Mutating a nanobody against the flagellar protein FliT

The starting design is a 126-residue nanobody (VHH) that sits against helices of FliT, a flagellar protein from Gammaproteobacteria, using CDR2 and CDR3. All structures and binding outcomes here are model predictions rather than assay measurements.

FliT sequence (possibly one domain): MSKPENHDKSITDQWISWKKILDASQQLVQLAEQKNWSRLERLQQDRDQLIEQFFLAQPHPELISKIQSDIKTICDQDRKIIQMVEKNREQLGAEAQRLKSMKNRIQQYVSTEKS

Starting nanobody: QVQLQESGGGLVQAGGSLRLSCAASGSTFSIKVMGWYRQAPGKEREFVAGILLVAFSKYADSVKGRFTISRDNAKNTVYLQMNSLKPEDTAVYYCAVSTRVSLLMLRGFEELFDYWGQGTQVTVSS

In silico complex, binder last:
């Protein structure tokens, strides 16, 4: 129902979009634990797109504290994922090569920006 | 398309303070993430602090509580206020910016930053 006033509709939409990013981040941890590296790579790319779209403009002030806390959580989760990747890289030659390609695509993305 | 001009480096005694500035010019309306990195002699370049938009900052553990990153969008300038400086803070400090957003940038993935300054020397004497 409603409802927020007309101004508050934007806050609800921002929260829904942010929750998709949180859900993707939780799923990334699960995929890393399952060693499902190809699905992890695809979901990470999808999350990057959601993040980029979300931060096209500053979020509503009412959401800033929650988002800042969630960013800390996401960064901690991503650190754990990277640790799992590094550990399995030494044990899985073929999988390590696939993950290295993902890192190179991030670098390639940065280098294809034109002035 | 983006030019970065750093300033504020120099020599300071341990326990002192410095404020670094990095002014961006050119196509600045698209800058989303600004950050500071440092490189001490013989070491790899390391993340110091980053800020997404104007509200979402993150710091390396070694500087947390001593350094503060802030941003003035009207001036397209990022600042690094460095307090309680130690000799191990001695390094060349680099400003970096990106027109895209990834939370990996706030974790220090320097490969994702599009533009870099030339660096400014900070020397902390004992």
């Amino acid at each position: 129902m409603s409802k927020p006033e007309n101004h508050d509709k934007s806050i609800t939409d921002q929260w829904i979009s942010w929750k998709k990013i949180l859900d993707a981040s939780q799923q990334l941890v699960q995929l890393a634990e399952q060693k499902n590296w190809s699905r992890l790579e695809r979901l990470q790319q999808d999350r990057d797109q959601l993040i980029e779209q979300f931060f096209l403009a500053q979020p509503h002030p009412e959401l800033i504290s929650k988002i800042q806390s969630d960013i800390k959580t996401i960064c901690d989760q991503d650190r754990k994922i990277i640790q799992m990747v590094e550990k399995n890289r030494e044990q899985l030659g073929a999988e390590a090569q696939r993950l290295k390609s993902m890192k190179n695509r991030i670098q390639q993305y940065v280098s294809t920006e034109k002035s | 398309q983006v030019q970065l001009q750093e300033s504020g480096g120099g020599l300071v005694q341990a326990g002192g303070s410095l404020r670094l500035s990095c002014a961006a010019s050119g196509s600045t309306f698209s800058i989303k993430v600004m950050g500071w990195y440092r490189q001490a002699p013989g070491k790899e370049r390391e993340f110091v602090a980053g800020i997404l938009l104007v509200a979402f900052s993150k710091y390396a553990d070694s500087v947390k509580g001593r350094f503060t990153i802030s941003r003035d969008n009207a001036k397209n300038t990022v600042y690094l206020q460095m307090n309680s400086l130690k000799p191990e803070d001695t390094a060349v400090y680099y400003c970096a910016v990106s027109t895209r957003v990834s939370l990996l940038m706030l974790r220090g993935f320097e490969e994702l930053f599009d533009y870099w300054g030339q660096g400014t020397q900070v020397t902390v004497s004992s």

Numbering runs sequentially along each chain, without an antibody scheme. In CDR2, Leu52, Leu53 and Phe56 gather around FliT Phe55. In CDR3, Val101 and Leu103 meet FliT Ile51, Arg107 lies by FliT Cys75, and Arg100, Glu111 and Leu112 reach the target's C-terminal stretch. Each variant is built on and compared with the template, meaning the best design so far.

1. Val101→Ile/Leu103→Phe enlarges two side chains: Val101 touches FliT Ile51 and Phe55, and Leu103 touches FliT Ile51, Ile71 and Ile74. The pair is predicted to impair binding. The model cannot place the variant reliably. The combined bulk may crowd this patch, but neither mutation is tested alone.

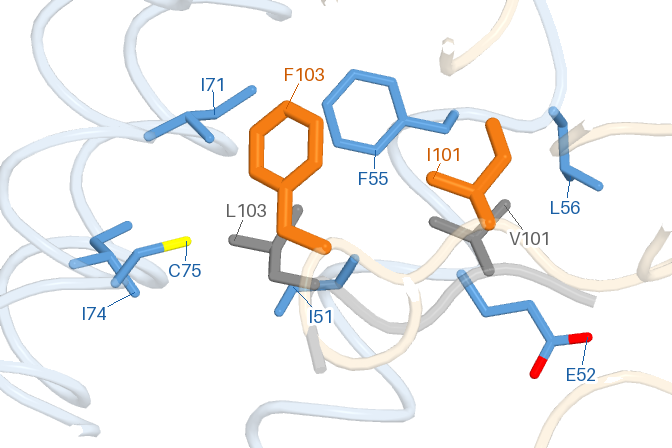
Val101→Ile/Leu103→Phe overlaid on the template pose near FliT Ile51, Phe55 and Ile71, with old side chains gray, new ones orange and target residues blue. The close-ups each come from a single predicted structure, whose polar contacts are dashed; the text follows the consensus of the predictions, so the two can differ.

2. Arg100→Tyr/Glu111→His replaces an arginine that hydrogen-bonds to FliT Tyr109 and touches its Val110, plus a glutamate resting against FliT Gln107. This is predicted to destabilize the complex. No dependable pose emerges, so lost polar interactions are only a possible cause.

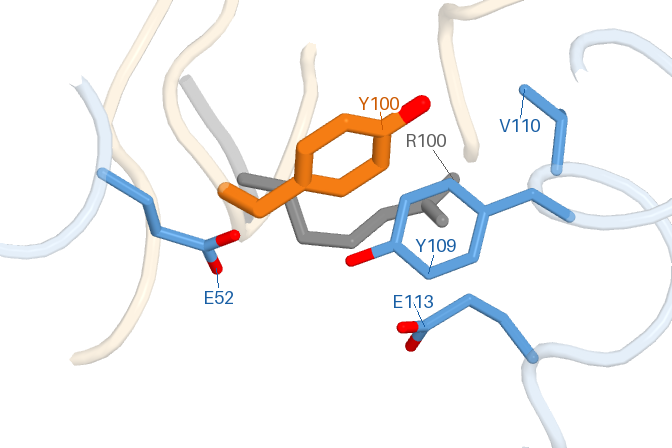
Arg100→Tyr overlaid on the template pose near FliT Glu52, Tyr109 and Val110.

3. Val101→Arg/Leu112→Asn alters the contacts with FliT Ile51 and Phe55 and with FliT Ile106 and Val110, respectively. The variant is predicted to impair binding. Its placement is uncertain, though polar groups plausibly suit these greasy surfaces poorly.

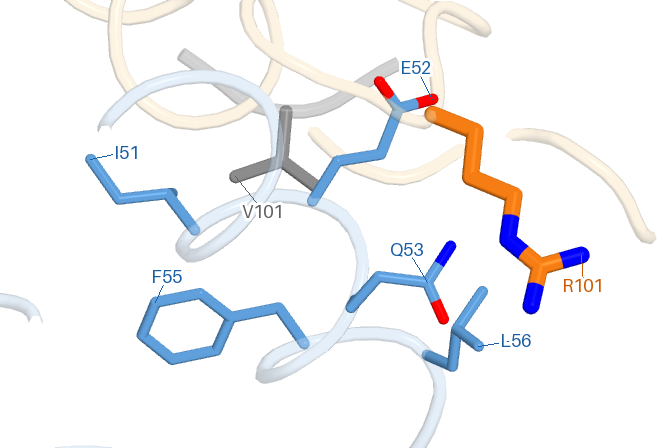
Val101→Arg overlaid on the template pose near FliT Ile51, Glu52 and Phe55.

4. Phe56→Asp/Arg100→Lys changes the arginine beside FliT Tyr109 and a ring lying among FliT Phe55, Pro59, Ile64, Ile67, Gln68 and Ile71. Together they are predicted to destabilize the complex. There is no trustworthy pose to inspect. I suspect the aspartate, since burying a carboxylate among mostly nonpolar residues is costly.

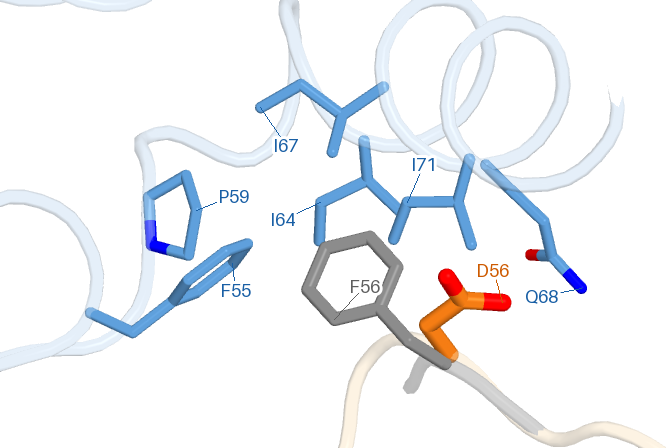
Phe56→Asp overlaid on the template pose near FliT Phe55, Ile64, Ile67 and Ile71.

5. In Ala55→Ile/Arg107→Ile, the alanine touches FliT Ile64. The arginine hydrogen-bonds to the FliT Cys75 backbone and lies along FliT Asp78 and Arg79, close to the latter's positive charge. The variant is predicted to improve binding greatly and becomes the template. Ile107 still contacts FliT Cys75, Asp78 and Arg79, while Ile55 only grazes FliT Gln58, Ile64 and Gln68. Relief of charge repulsion probably outweighs the lost hydrogen bond, although either mutation could contribute.

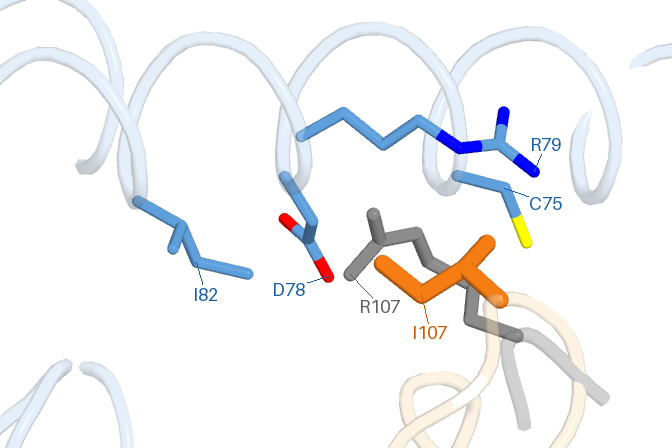
Arg107→Ile beside FliT Cys75, Asp78, Arg79 and Ile82.

6. Leu53→Gln/Ser57→Val swaps a leucine resting on FliT Phe55 and a serine with no consistent target contact. Predicted binding is essentially unchanged, so the template stays. Gln53 keeps the ring contact and hydrogen-bonds to the backbone of FliT Phe55 and Ala57, while Val57 makes no lasting contact. The new bonds may merely repay the cost of taking an amide out of water.

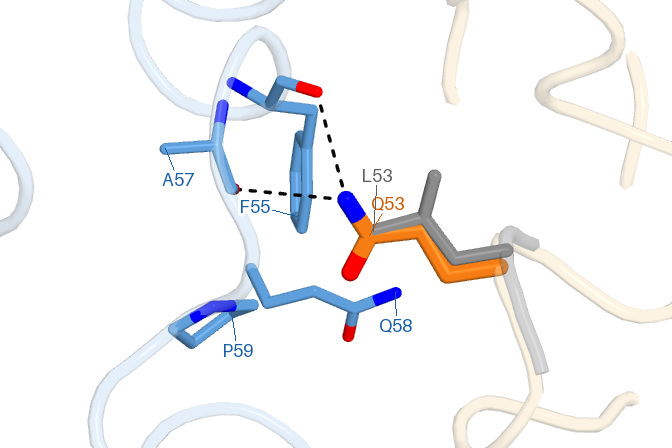
Leu53→Gln beside FliT Phe55, Ala57 and Gln58.

7. Arg100→Asp/Phe109→Leu concerns an arginine that now brushes FliT Glu52 and a ring against FliT Ile82. The pair is predicted to destabilize the complex severely. The model finds no convincing arrangement. Repulsion between Asp100 and FliT Glu52 is a reasonable guess, but the leucine's share is unknown.

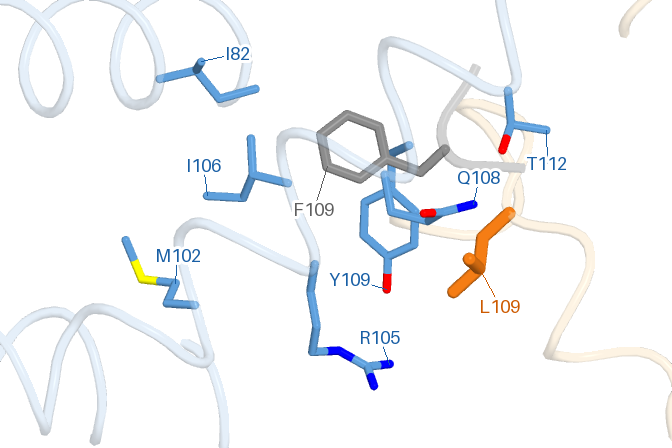
Phe109→Leu with FliT Ile82, Ile106 and Tyr109.

8. Val54→Asn replaces a CDR2 residue that only skims FliT Gln58. This single mutation is predicted to improve binding and is carried forward. Asn54 has no persistent target contact, so the contacts do not explain the gain. Asparagine may better suit an exposed loop position.

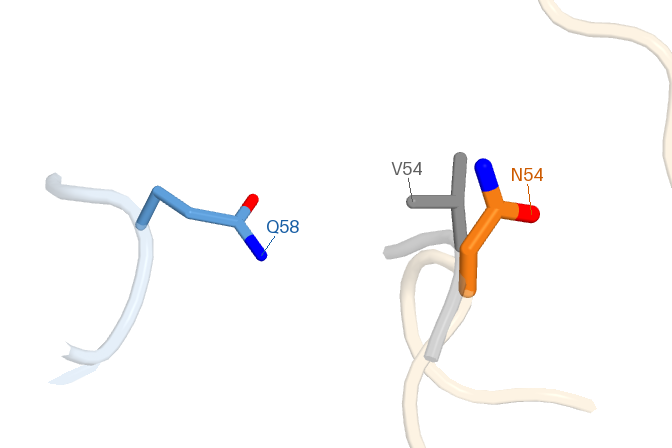
Val54→Asn near FliT Gln58.

9. Leu106→Gly/Ile107→Tyr changes a leucine lightly touching FliT Ile71 and Cys75 and an isoleucine against FliT Cys75, Asp78 and Ile82. The variant is predicted to impair binding sharply. Gly106 loses touch with the target, and Tyr107 hydrogen-bonds to the FliT Cys75 backbone and leans on FliT Arg79. The nanobody's Phe56 also trades FliT Gln68 for Cys75. Reduced aliphatic contact and a more flexible loop could both be responsible.

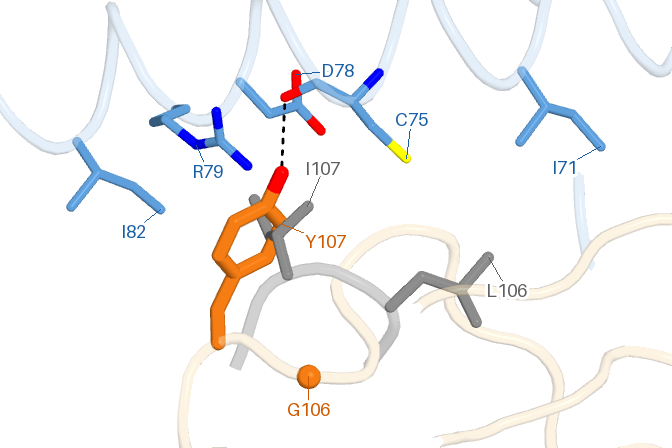
Leu106→Gly/Ile107→Tyr near FliT Ile71, Cys75, Arg79 and Ile82.

10. In Lys58→Ser/Val101→Ile, the lysine touches FliT Cys75 and sits near the like-charged FliT Arg79. The valine contacts FliT Ile51 and Phe55, with a backbone hydrogen bond to FliT Glu52. The combination is predicted to stabilize the complex and becomes the template. Ser58 just brushes FliT Arg79, while Ile101 keeps the valine's interactions and adds contact with FliT Glu52. Elsewhere, Arg100 gains a salt bridge to that glutamate and Leu104 reaches FliT Gln44, while Lys32 loses a hydrogen bond to the FliT Phe55 backbone and Leu103 leaves FliT Ile71. Less repulsion and fuller packing may both help. Since Ile101 is accepted here, variant 1 may have suffered from Phe103 or from its different template.

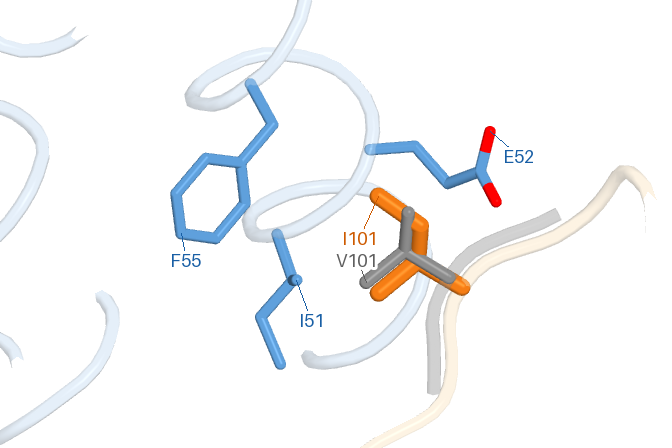
Val101→Ile beside FliT Ile51, Glu52 and Phe55.

11. Ile55→Leu/Leu106→Lys alters an isoleucine that touches FliT Phe55 and makes a backbone hydrogen bond to FliT Gln68, along with a leucine against FliT Cys75. This is predicted to destabilize the complex markedly. The pose shifts: Leu55 contacts FliT Phe55, Ile64 and Gln68 without the hydrogen bond, and Lys106 finds no stable partner. Leu52 comes off FliT Phe55, Ile107 comes off FliT Cys75, and Phe56 moves from FliT Gln68 to Cys75. Losing the nonpolar contact at position 106 may let both loops slip.

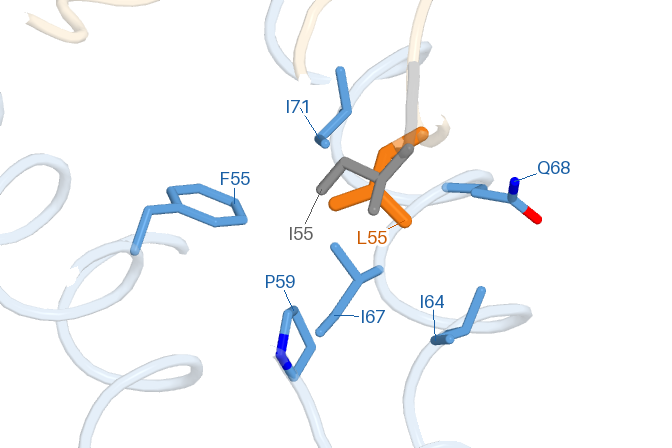
Ile55→Leu among FliT Phe55, Ile64 and Gln68.

12. Ile101→Tyr/Ser102→Gln replaces the isoleucine against FliT Ile51, Glu52 and Phe55 and a serine hydrogen-bonded to FliT Asp48. The mutations are predicted to impair binding substantially. Tyr101 touches FliT Phe55 and hydrogen-bonds to its backbone, but gives up FliT Ile51 and Glu52. Gln102 only grazes FliT Asp48 and Ile106, and Leu104 loses FliT Gln44. The larger side chains probably keep CDR3 from lying close to the helix.

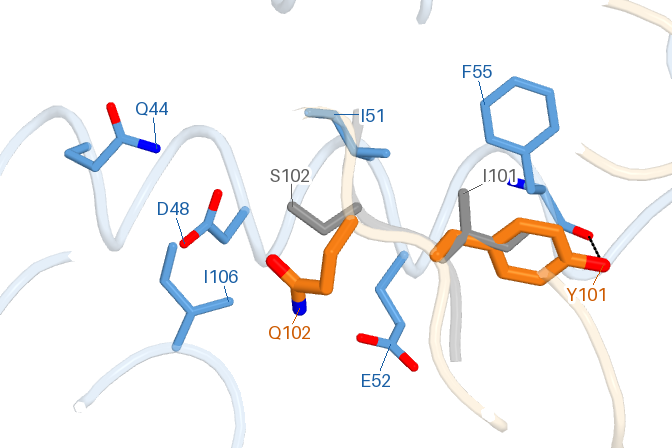
Ile101→Tyr/Ser102→Gln near FliT Asp48, Ile51, Glu52 and Phe55.

13. Leu52→Ala/Phe109→Trp shrinks a residue touching FliT Phe55 and enlarges the one touching FliT Ile82. The variant is predicted to destabilize the complex strongly. With no reliable pose, I cannot distinguish a gap left by alanine from crowding by tryptophan.

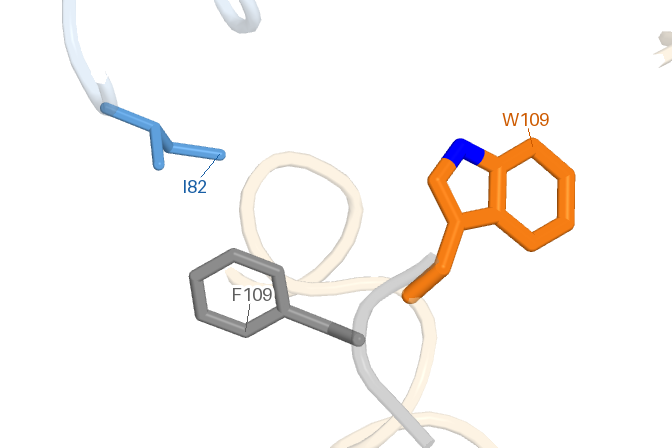
Phe109→Trp overlaid on the template pose beside FliT Ile82.

14. Arg100→Lys/Phe109→Ala changes the salt-bridge partner of FliT Glu52 and the ring against FliT Ile82. The complex is predicted to be about as stable as before, and the template is kept. Lys100 only skims the glutamate and Ala109 makes no regular contact, so neither original interaction seems essential. In hindsight, this points toward Asp56 in variant 4 and Asp100 in variant 7, though the templates differ.

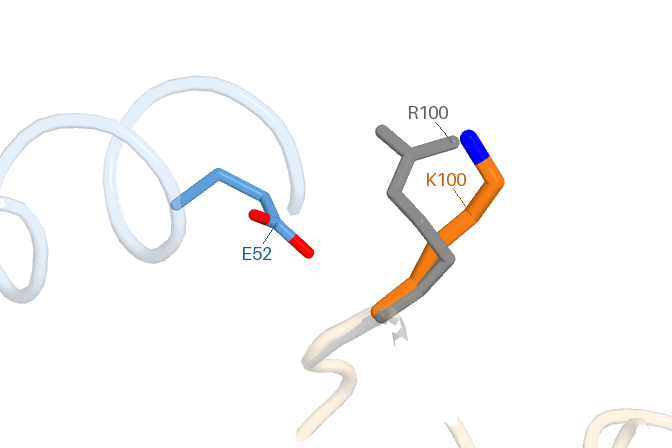
Arg100→Lys beside FliT Glu52.

15. Ile55→Leu alone changes the residue with the FliT Phe55 contact and the backbone hydrogen bond to FliT Gln68. It is predicted to leave binding about the same and is not adopted. Leu55 retains both interactions and also rests against FliT Ile64 and Gln68. Either isomer apparently fits, which implicates Lys106 in variant 11, alone or in combination.

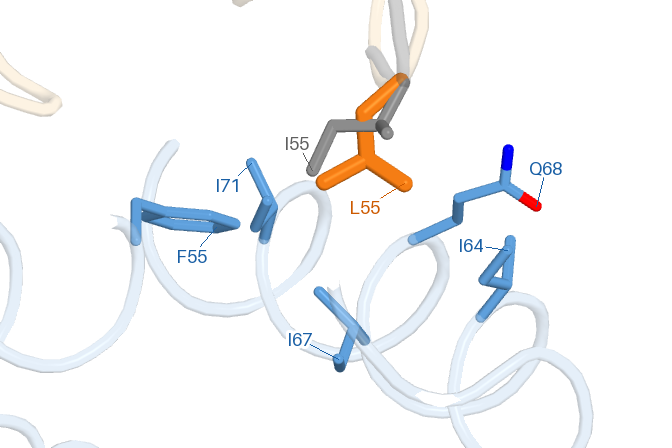
Ile55→Leu beside FliT Phe55, Ile64 and Gln68.

The best design is variant 10, which carries Val54→Asn/Ala55→Ile/Lys58→Ser/Val101→Ile/Arg107→Ile. It is predicted to bind far better than the start, with a confidently modelled interface.

Final nanobody: QVQLQESGGGLVQAGGSLRLSCAASGSTFSIKVMGWYRQAPGKEREFVAGILLNIFSSYADSVKGRFTISRDNAKNTVYLQMNSLKPEDTAVYYCAVSTRISLLMLIGFEELFDYWGQGTQVTVSS

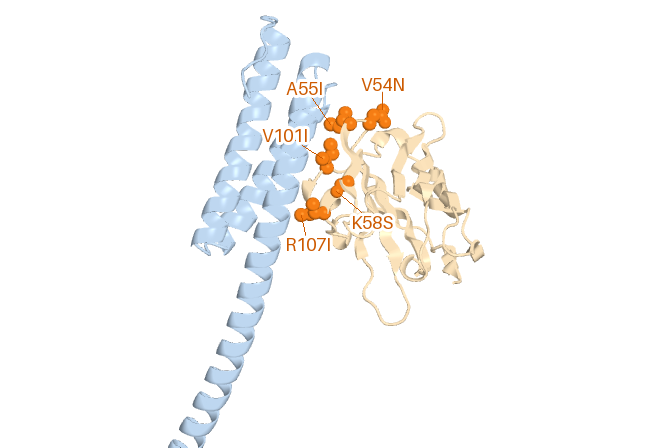
The final complex, with FliT pale blue, the nanobody pale orange and side chains that differ from the start as orange spheres.

Against FliT, the predictions favor mostly aliphatic coverage of two helical surfaces. Around FliT Ile51 and Phe55, that means Leu52, Ile or Leu at 55, Ile101 and Leu103, with Leu or Gln acceptable at 53. Along FliT Gln68 to Arg79, it means the Phe56 ring and nonpolar Leu106 and Ile107, with Leu104 spanning FliT Gln44 and Asp78. A small Ser102 supplies a hydrogen bond to FliT Asp48, Arg or Lys at 100 suits FliT Glu52, and asparagine is preferred to valine at 54. Phe109 appears dispensable.

The predictions lean against positive charge near FliT Arg79, negative charge near FliT Glu52 or at nanobody position 56, oversized side chains at 101 to 103, and loss of the leucine at 106. Most of these warnings come from paired mutations, so they remain inferences about the individual positions.